Student: Which surface does this minibinder cover on its target, a YokE-like PH domain-containing protein from Bacillota?

Target: MAKYTKSFQGNYNHFLKYIENEIIQGSMSATIEDRHQSVINNVQCTILVFERYSYIGGNRVSMNVTILGYQDYIELIAITAGGSQATFFKVNTWGEEAFLDKIIDPVEEYIKKNKRR

Starting binder: SVKRALKIGSDILEEAKKPDNDKSLSNEETLEKIKRQYRKAQNTFTSLIGIAKKAGDKKAEERLKEMAMQAGKHLKERAFKAVEKIAAEQ

Predicted structure:
Amino acid sequence: MAKYTKSFQGNYNHFLKYIENEIIQGSMSATIEDRHQSVINNVQCTILVFERYSYIGGNRVSMNVTILGYQDYIELIAITAGGSQATFFKVNTWGEEAFLDKIIDPVEEYIKKNKRR
Amino acid sequence: SVKRALKIGSDILEEAKKPDNDKSLSNEETLEKIKRQYRKAQNTFTSLIGIAKKAGDKKAEERLKEMAMQAGKHLKERAFKAVEKIAAEQ
């Protein structure tokens, strides 16, 4: 498994719309397999499950993205997992790390743009 | 363009085939180099296959998938060699 976390200030609904637009444009190079939204005690939660096939790895890789919103605070957690006959400890995670780039890049770009206006 | 995508895929495959002969690198550094190459190749092939799919060029799509599988095979073999060398140092 590989993991990326990021905490920043911003508008939750604006950020969520941005991520959804990135998906629509195909920038994730993946399909959404599941989606969930809930609110608990003023904390908004969105869960997106992405999946793609890795031809270089010969396996499927999934990515769970959880977005929490409270006031102006946003936390994003991305965790990737891939079932493979992966054989040997270090190489197993390389496809998972590569899939993380597809959420890391747009998130970092969003933060950069929203600091600079 | 699909033609450019095939060229890029071919170049990545040829780079994956190159042996790891840089004696200035430790075995750990060699493994990290291969890891970076794999990560970049994975994301690039995903994009190239997407380009062929969007164009409806099924021949190019299948060629790019095959290039990706072969590049992966070579990169994994090079990684296993580096891991074996690291283990032998212990």

Tutor: It covers a loop bearing Tyr55 and Ile56, the region around Phe88, and a helical stretch from Trp94 to Lys102, with Arg52 contributing from a strand. The binder meets these with its second and third helices. Every structure and outcome here is a computed prediction, untested by experiment. Each mutant is compared with the working design, meaning the best so far.

Student: What does F45L/V83D do?

Tutor: Predicted affinity increases, and this becomes the working design. In binder helix 2, Phe45 has no lasting target contact, while leucine grazes the target's Ile56. In helix 3, Val83 rests against the target's Phe89, which aspartate only brushes. These contacts do not explain the gain, and this mutant cannot separate the substitutions.

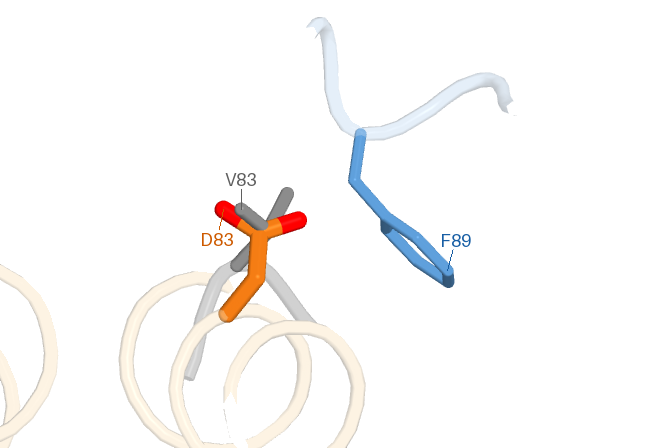
V83D beside target Phe89, with the old side chain gray, the new one orange and the target blue. In every panel, a dashed line is a polar contact in that particular model; the text counts only contacts that most of the models share.

Student: And K76N/F80D?

Tutor: Predicted binding is about unchanged, so the working design stays. In helix 3, Asn76 gives up lysine's hydrogen bond to the target's Gly57 backbone and lies against Phe88 and Val91, while Asp80 loses the packing on Phe89. A new hydrogen bond from binder Tyr38 to the target's Val91 backbone may compensate.

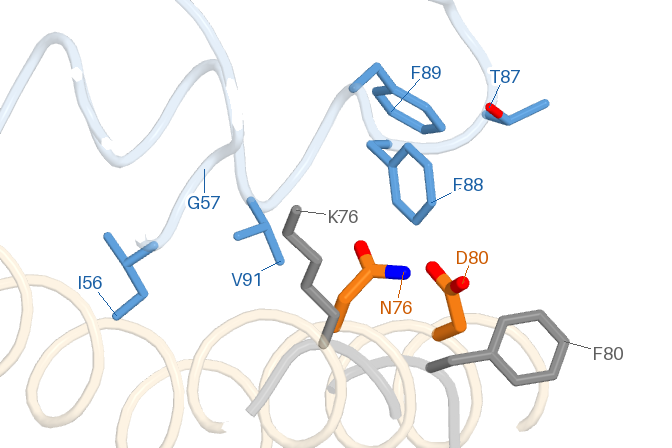
K76N/F80D with target Gly57, Phe88, Phe89 and Val91.

Student: How does L75F/A79L fare?

Tutor: It is a far poorer predicted binder. In helix 3, Leu75 skims the target's Ile56 and Ala79 sits against its Trp94. The mutant cannot be placed reliably, so crowding by the larger side chains is only a guess.

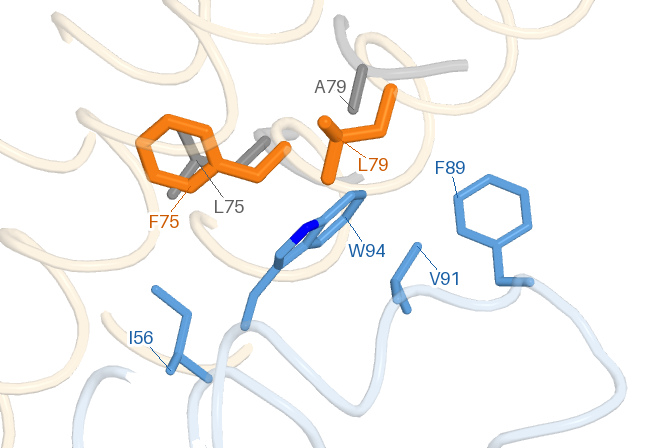
L75F/A79L with target Ile56, Phe89, Val91 and Trp94.

Student: What about R39I?

Tutor: It is predicted to strengthen binding and is carried forward. Arg39 in helix 2 lies against the target's Glu97 and Ala98 and forms a salt bridge with Asp101. Isoleucine keeps only the Ala98 contact. Perhaps a compact hydrophobic group suits that methyl side chain, while the salt bridge does little to repay the cost of immobilizing arginine.

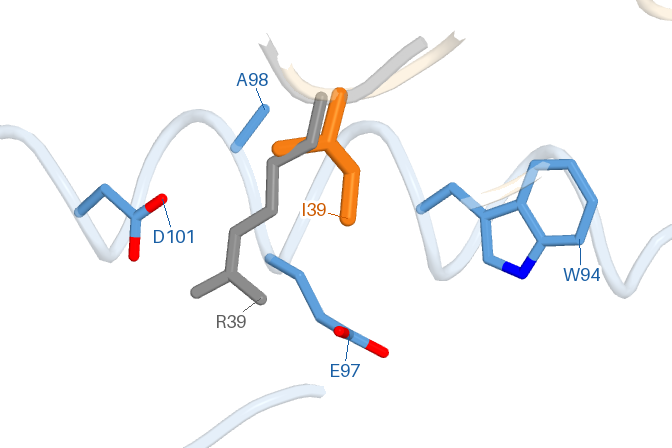
R39I with target Glu97, Ala98 and Asp101.

Student: What happens with I34V/Q42A?

Tutor: The pair is predicted to be helpful, and both helix 2 substitutions join the working design. Val34 has less contact with the target's Trp94 than isoleucine does. Ala42 keeps the target's Ile56 but loses glutamine's hydrogen bond to Ser54 and its contact with Ala98. Lost contacts hardly explain a gain, though smaller side chains might let the helix settle more comfortably.

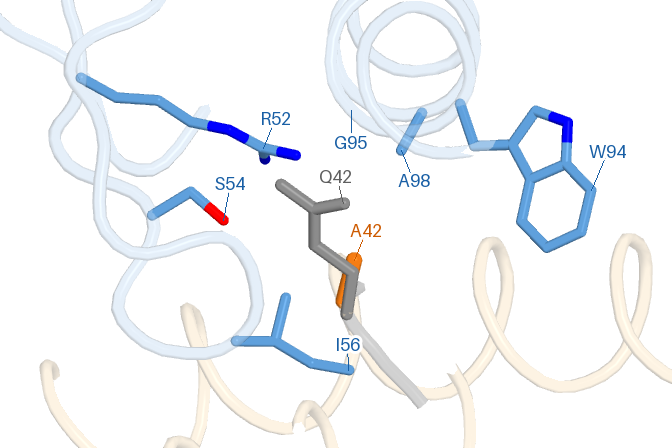
Q42A with target Ser54, Ile56 and Ala98.

Student: And L45F/G72N?

Tutor: Predicted affinity decreases sharply. Phe45 loses leucine's light touch on the target's Ile56, while Asn72 in helix 3 presses against that residue and hydrogen-bonds to its backbone. Binder Lys53 gains a hydrogen bond to the target's Tyr55, but Lys65 loses its own, Met69 leaves that ring, and Lys76 loses its bond to the target's Gly57. Bulk replacing glycine may shift the loop, although the substitution is not isolated.

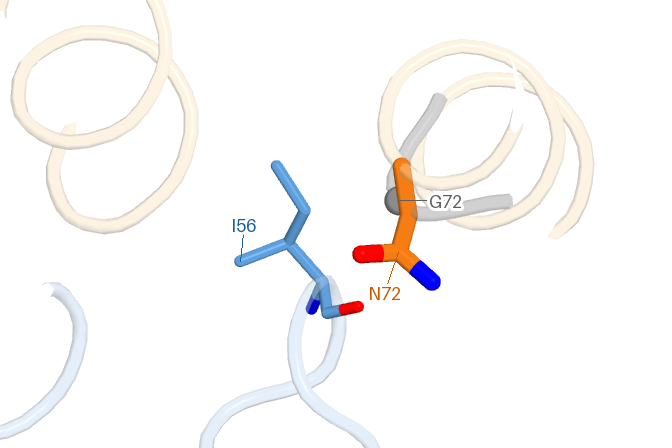
G72N beside target Ile56.

Student: What does N43I give?

Tutor: It is predicted to be very harmful. Asn43 in helix 2 hydrogen-bonds to the target's Arg52 and Ala98 backbone, and nestles against Ala98 and Lys102. Isoleucine's side chain cannot form those bonds, a plausible cause, but the mutant's placement is too uncertain to assign new contacts.

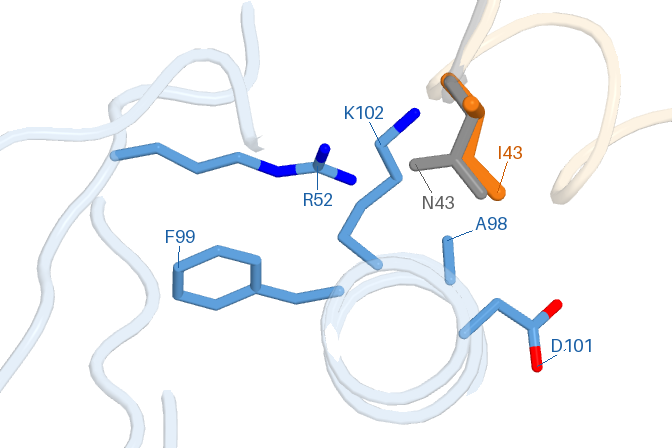
N43I laid onto the working design's pose, with target Arg52, Ala98 and Lys102.

Student: How about K65Q/D83V?

Tutor: This mutant is inferior by the score. Gln65 in helix 3 preserves both the hydrogen bond and the packing with the target's Tyr55. In the current working design, Asp83 lies against the target's Phe88 and forms a salt bridge with Lys90, whereas valine contacts Phe89 instead. The lost charge pair is the more visible suspect.

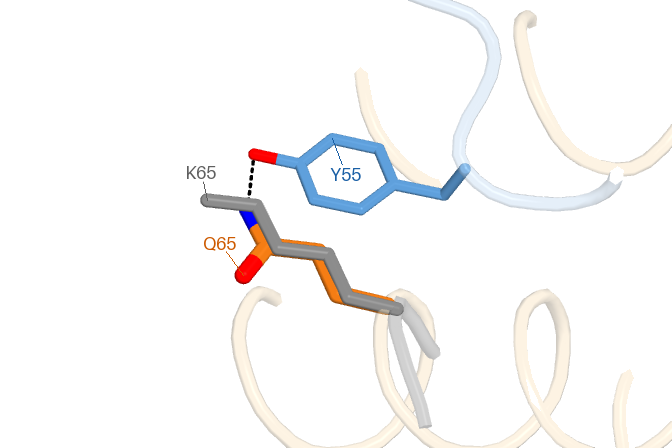
K65Q beside target Tyr55.

Student: What comes of L45K/D83E?

Tutor: It is predicted to weaken binding greatly. Lys45 makes no persistent target contact. Glu83 keeps the negative charge but loses the salt bridge, merely grazing the target's Phe88, Phe89 and Lys90. Side-chain length may matter there, but replacing hydrophobic Leu45 with a charge could also be costly.

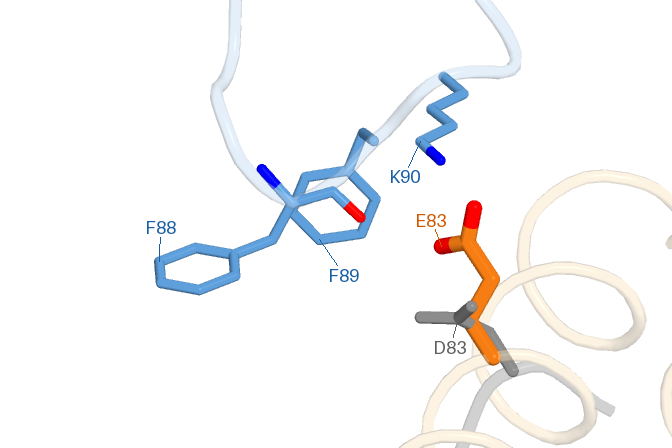
D83E with target Phe88, Phe89 and Lys90.

Student: And A68Y?

Tutor: Predicted affinity decreases steeply. Ala68 in helix 3 sits against the target's Tyr55, and tyrosine reaches Ile56 as well. Binder Lys76 then moves its hydrogen bond from the target's Gly57 backbone to that of Ile56, and both it and binder Tyr38 lose the target's Val91. The large ring appears to alter how the surfaces meet.

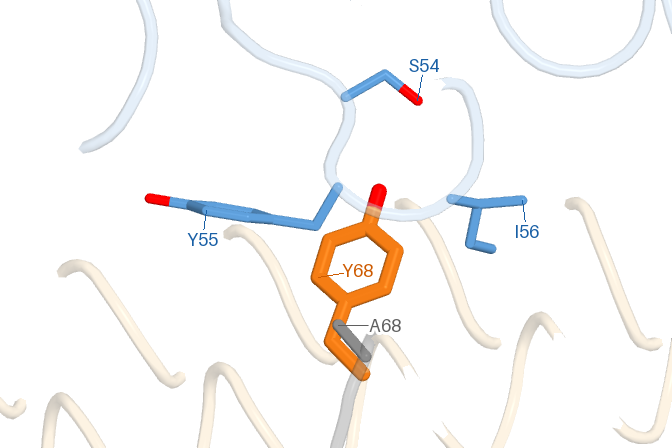
A68Y with target Ser54, Tyr55 and Ile56.

Student: What is the outcome of Y38L/K54N?

Tutor: By the score, it is far inferior. Tyr38 in helix 2 spans the target's Ile56, Val91 and Trp94, while leucine misses Ile56. On the same helix, Asn54 loses lysine's faint contact with the target's Gln25 and Gly26. Losing a ring that links loop and helix seems the likelier cause, though either substitution could contribute.

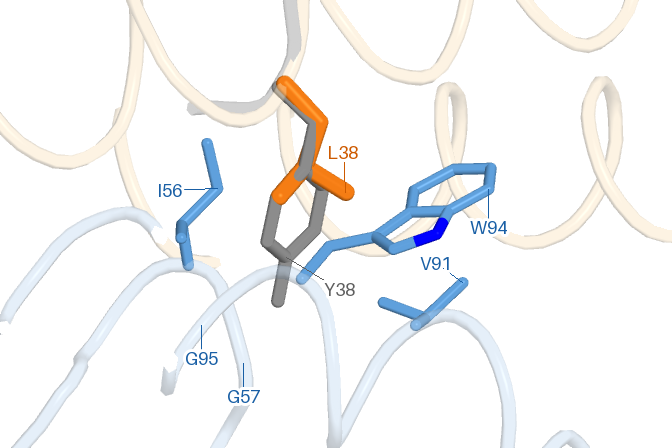
Y38L with target Ile56, Val91 and Trp94.

Student: How does A68I/D83H compare?

Tutor: It is a poorer predicted binder. Ile68 adds contact with the target's Ile56, but the Lys65 hydrogen bond and Met69 packing on the target's Tyr55 disappear, as does the Lys76 bond to its Gly57. His83 loses the salt bridge and hardly reaches the target's Phe88. With both regions disturbed, the cost cannot be divided.

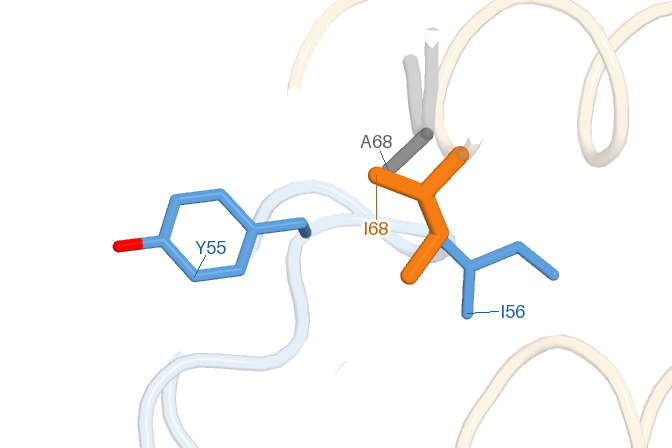
A68I with target Tyr55 and Ile56.

Student: What about T46Q/G72V?

Tutor: Together they are predicted to be harmful. Thr46 in helix 2 only skims the target's Ser29 and Arg52, whereas glutamine lies against Arg52 and Tyr55 and hydrogen-bonds to the backbones of Tyr53 and Tyr55. Val72 meets the target's Ile56 more fully than glycine. As with L45F/G72N, binder Lys53 gains a bond to Tyr55 while the same Lys65, Met69 and Lys76 interactions vanish, so the new contacts may displace more useful ones.

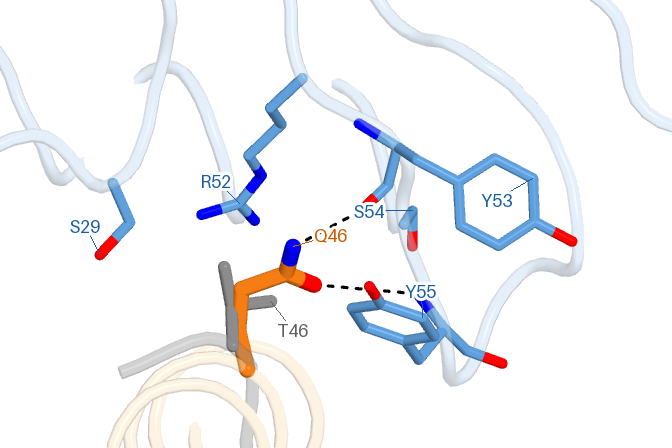
T46Q with target Ser29, Arg52, Tyr53 and Tyr55.

Student: And A68L?

Tutor: This is predicted to weaken binding markedly. Leucine keeps alanine's contact with the target's Tyr55 and adds Ile56, whose backbone gains a hydrogen bond from binder Lys76. Those additions do not explain the drop, but the space may be too tight for leucine.

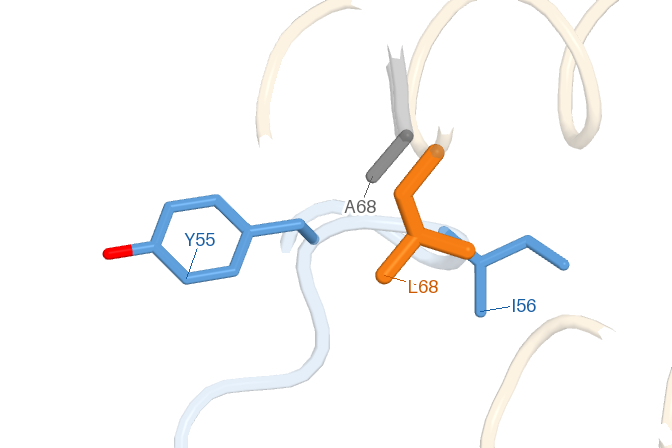
A68L with target Tyr55 and Ile56.

Student: What does D83V do alone?

Tutor: Predicted affinity decreases. Valine trades the packing on the target's Phe88 and the salt bridge with Lys90 for contact with Phe89. This isolates the position, supporting a role for the charge pair and suggesting that D83V could account for the K65Q/D83V result.

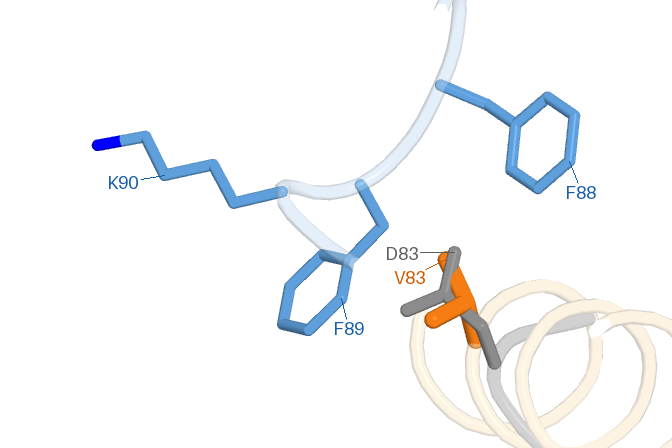
D83V with target Phe88, Phe89 and Lys90.

Student: How does A68M fare?

Tutor: It is inferior by the score. Methionine touches the target's Ile56 as well as Tyr55, and binder Lys76 again gains a bond to the Ile56 backbone. The penalty is smaller than with leucine or tyrosine, perhaps because a flexible, unbranched chain is easier to accommodate.

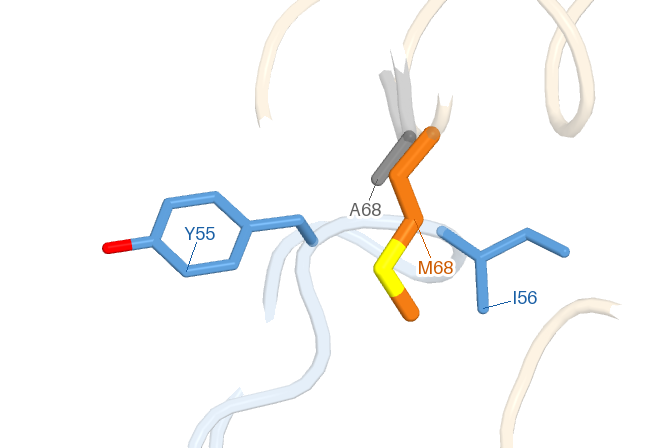
A68M with target Tyr55 and Ile56.

Student: And V34L/N43K?

Tutor: The pair is predicted to weaken binding. Leu34 makes fuller contact with the target's Trp94. Lys43 stays against the target's Ala98 and forms a salt bridge with Asp101, but gives up asparagine's hydrogen bonds. As with N43I, their loss may be responsible, though here the second substitution clouds the comparison.

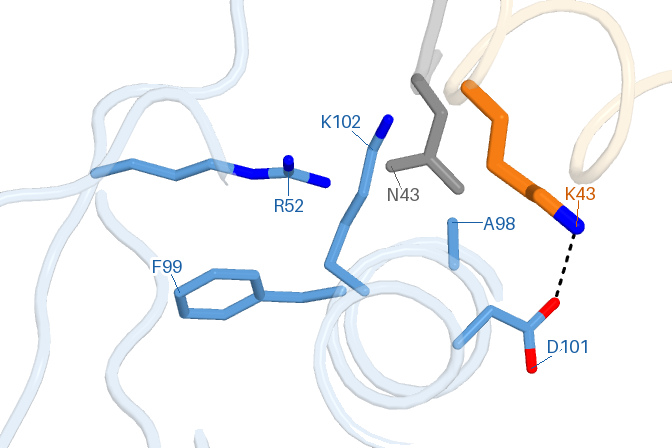
N43K with target Arg52, Ala98, Asp101 and Lys102.

Student: Which design ranks highest overall?

Tutor: The one carrying I34V/R39I/Q42A/F45L/V83D. It is a far better predicted binder than the start, and its interface is modelled with confidence.

Its sequence: SVKRALKIGSDILEEAKKPDNDKSLSNEETLEKVKRQYIKAANTLTSLIGIAKKAGDKKAEERLKEMAMQAGKHLKERAFKADEKIAAEQ

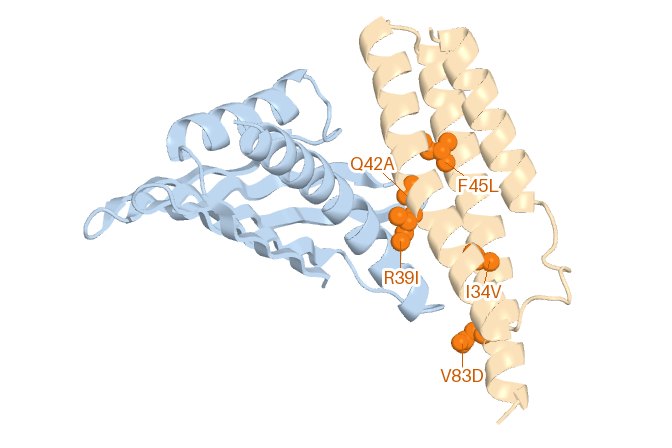
The final complex, with the target pale blue, the binder pale orange and side chains that differ from the start as orange spheres.

Student: So what does this target want from a binder?

Tutor: On binder helix 2, the predictions favor an aromatic Tyr38 spanning the target's Ile56, Val91 and Trp94, and a short, polar Asn43 bonding to its Arg52 and Ala98 backbone. Hydrophobic Ile39 suits the target's Ala98. Binder Leu31 and Lys35 cover Trp94, with the lysine also pairing with Glu97, though neither is varied here. Val34, Ala42 and Leu45 are favored only as parts of paired substitutions.

On helix 3, they favor Lys65, Met69 and a small Ala68 around the target's Tyr55, and a short, acidic Asp83 beside its Lys90. Binder Lys76 and Phe80 make contacts but can be replaced together with little predicted effect.

They disfavor enlarging Ala68 or replacing Asn43 and, less certainly, adding bulk at Gly72 or at Leu75 and Ala79. Against this target's Tyr55 and Ile56 loop, the predictions favor leaving room for the existing fit over adding contacts with larger side chains.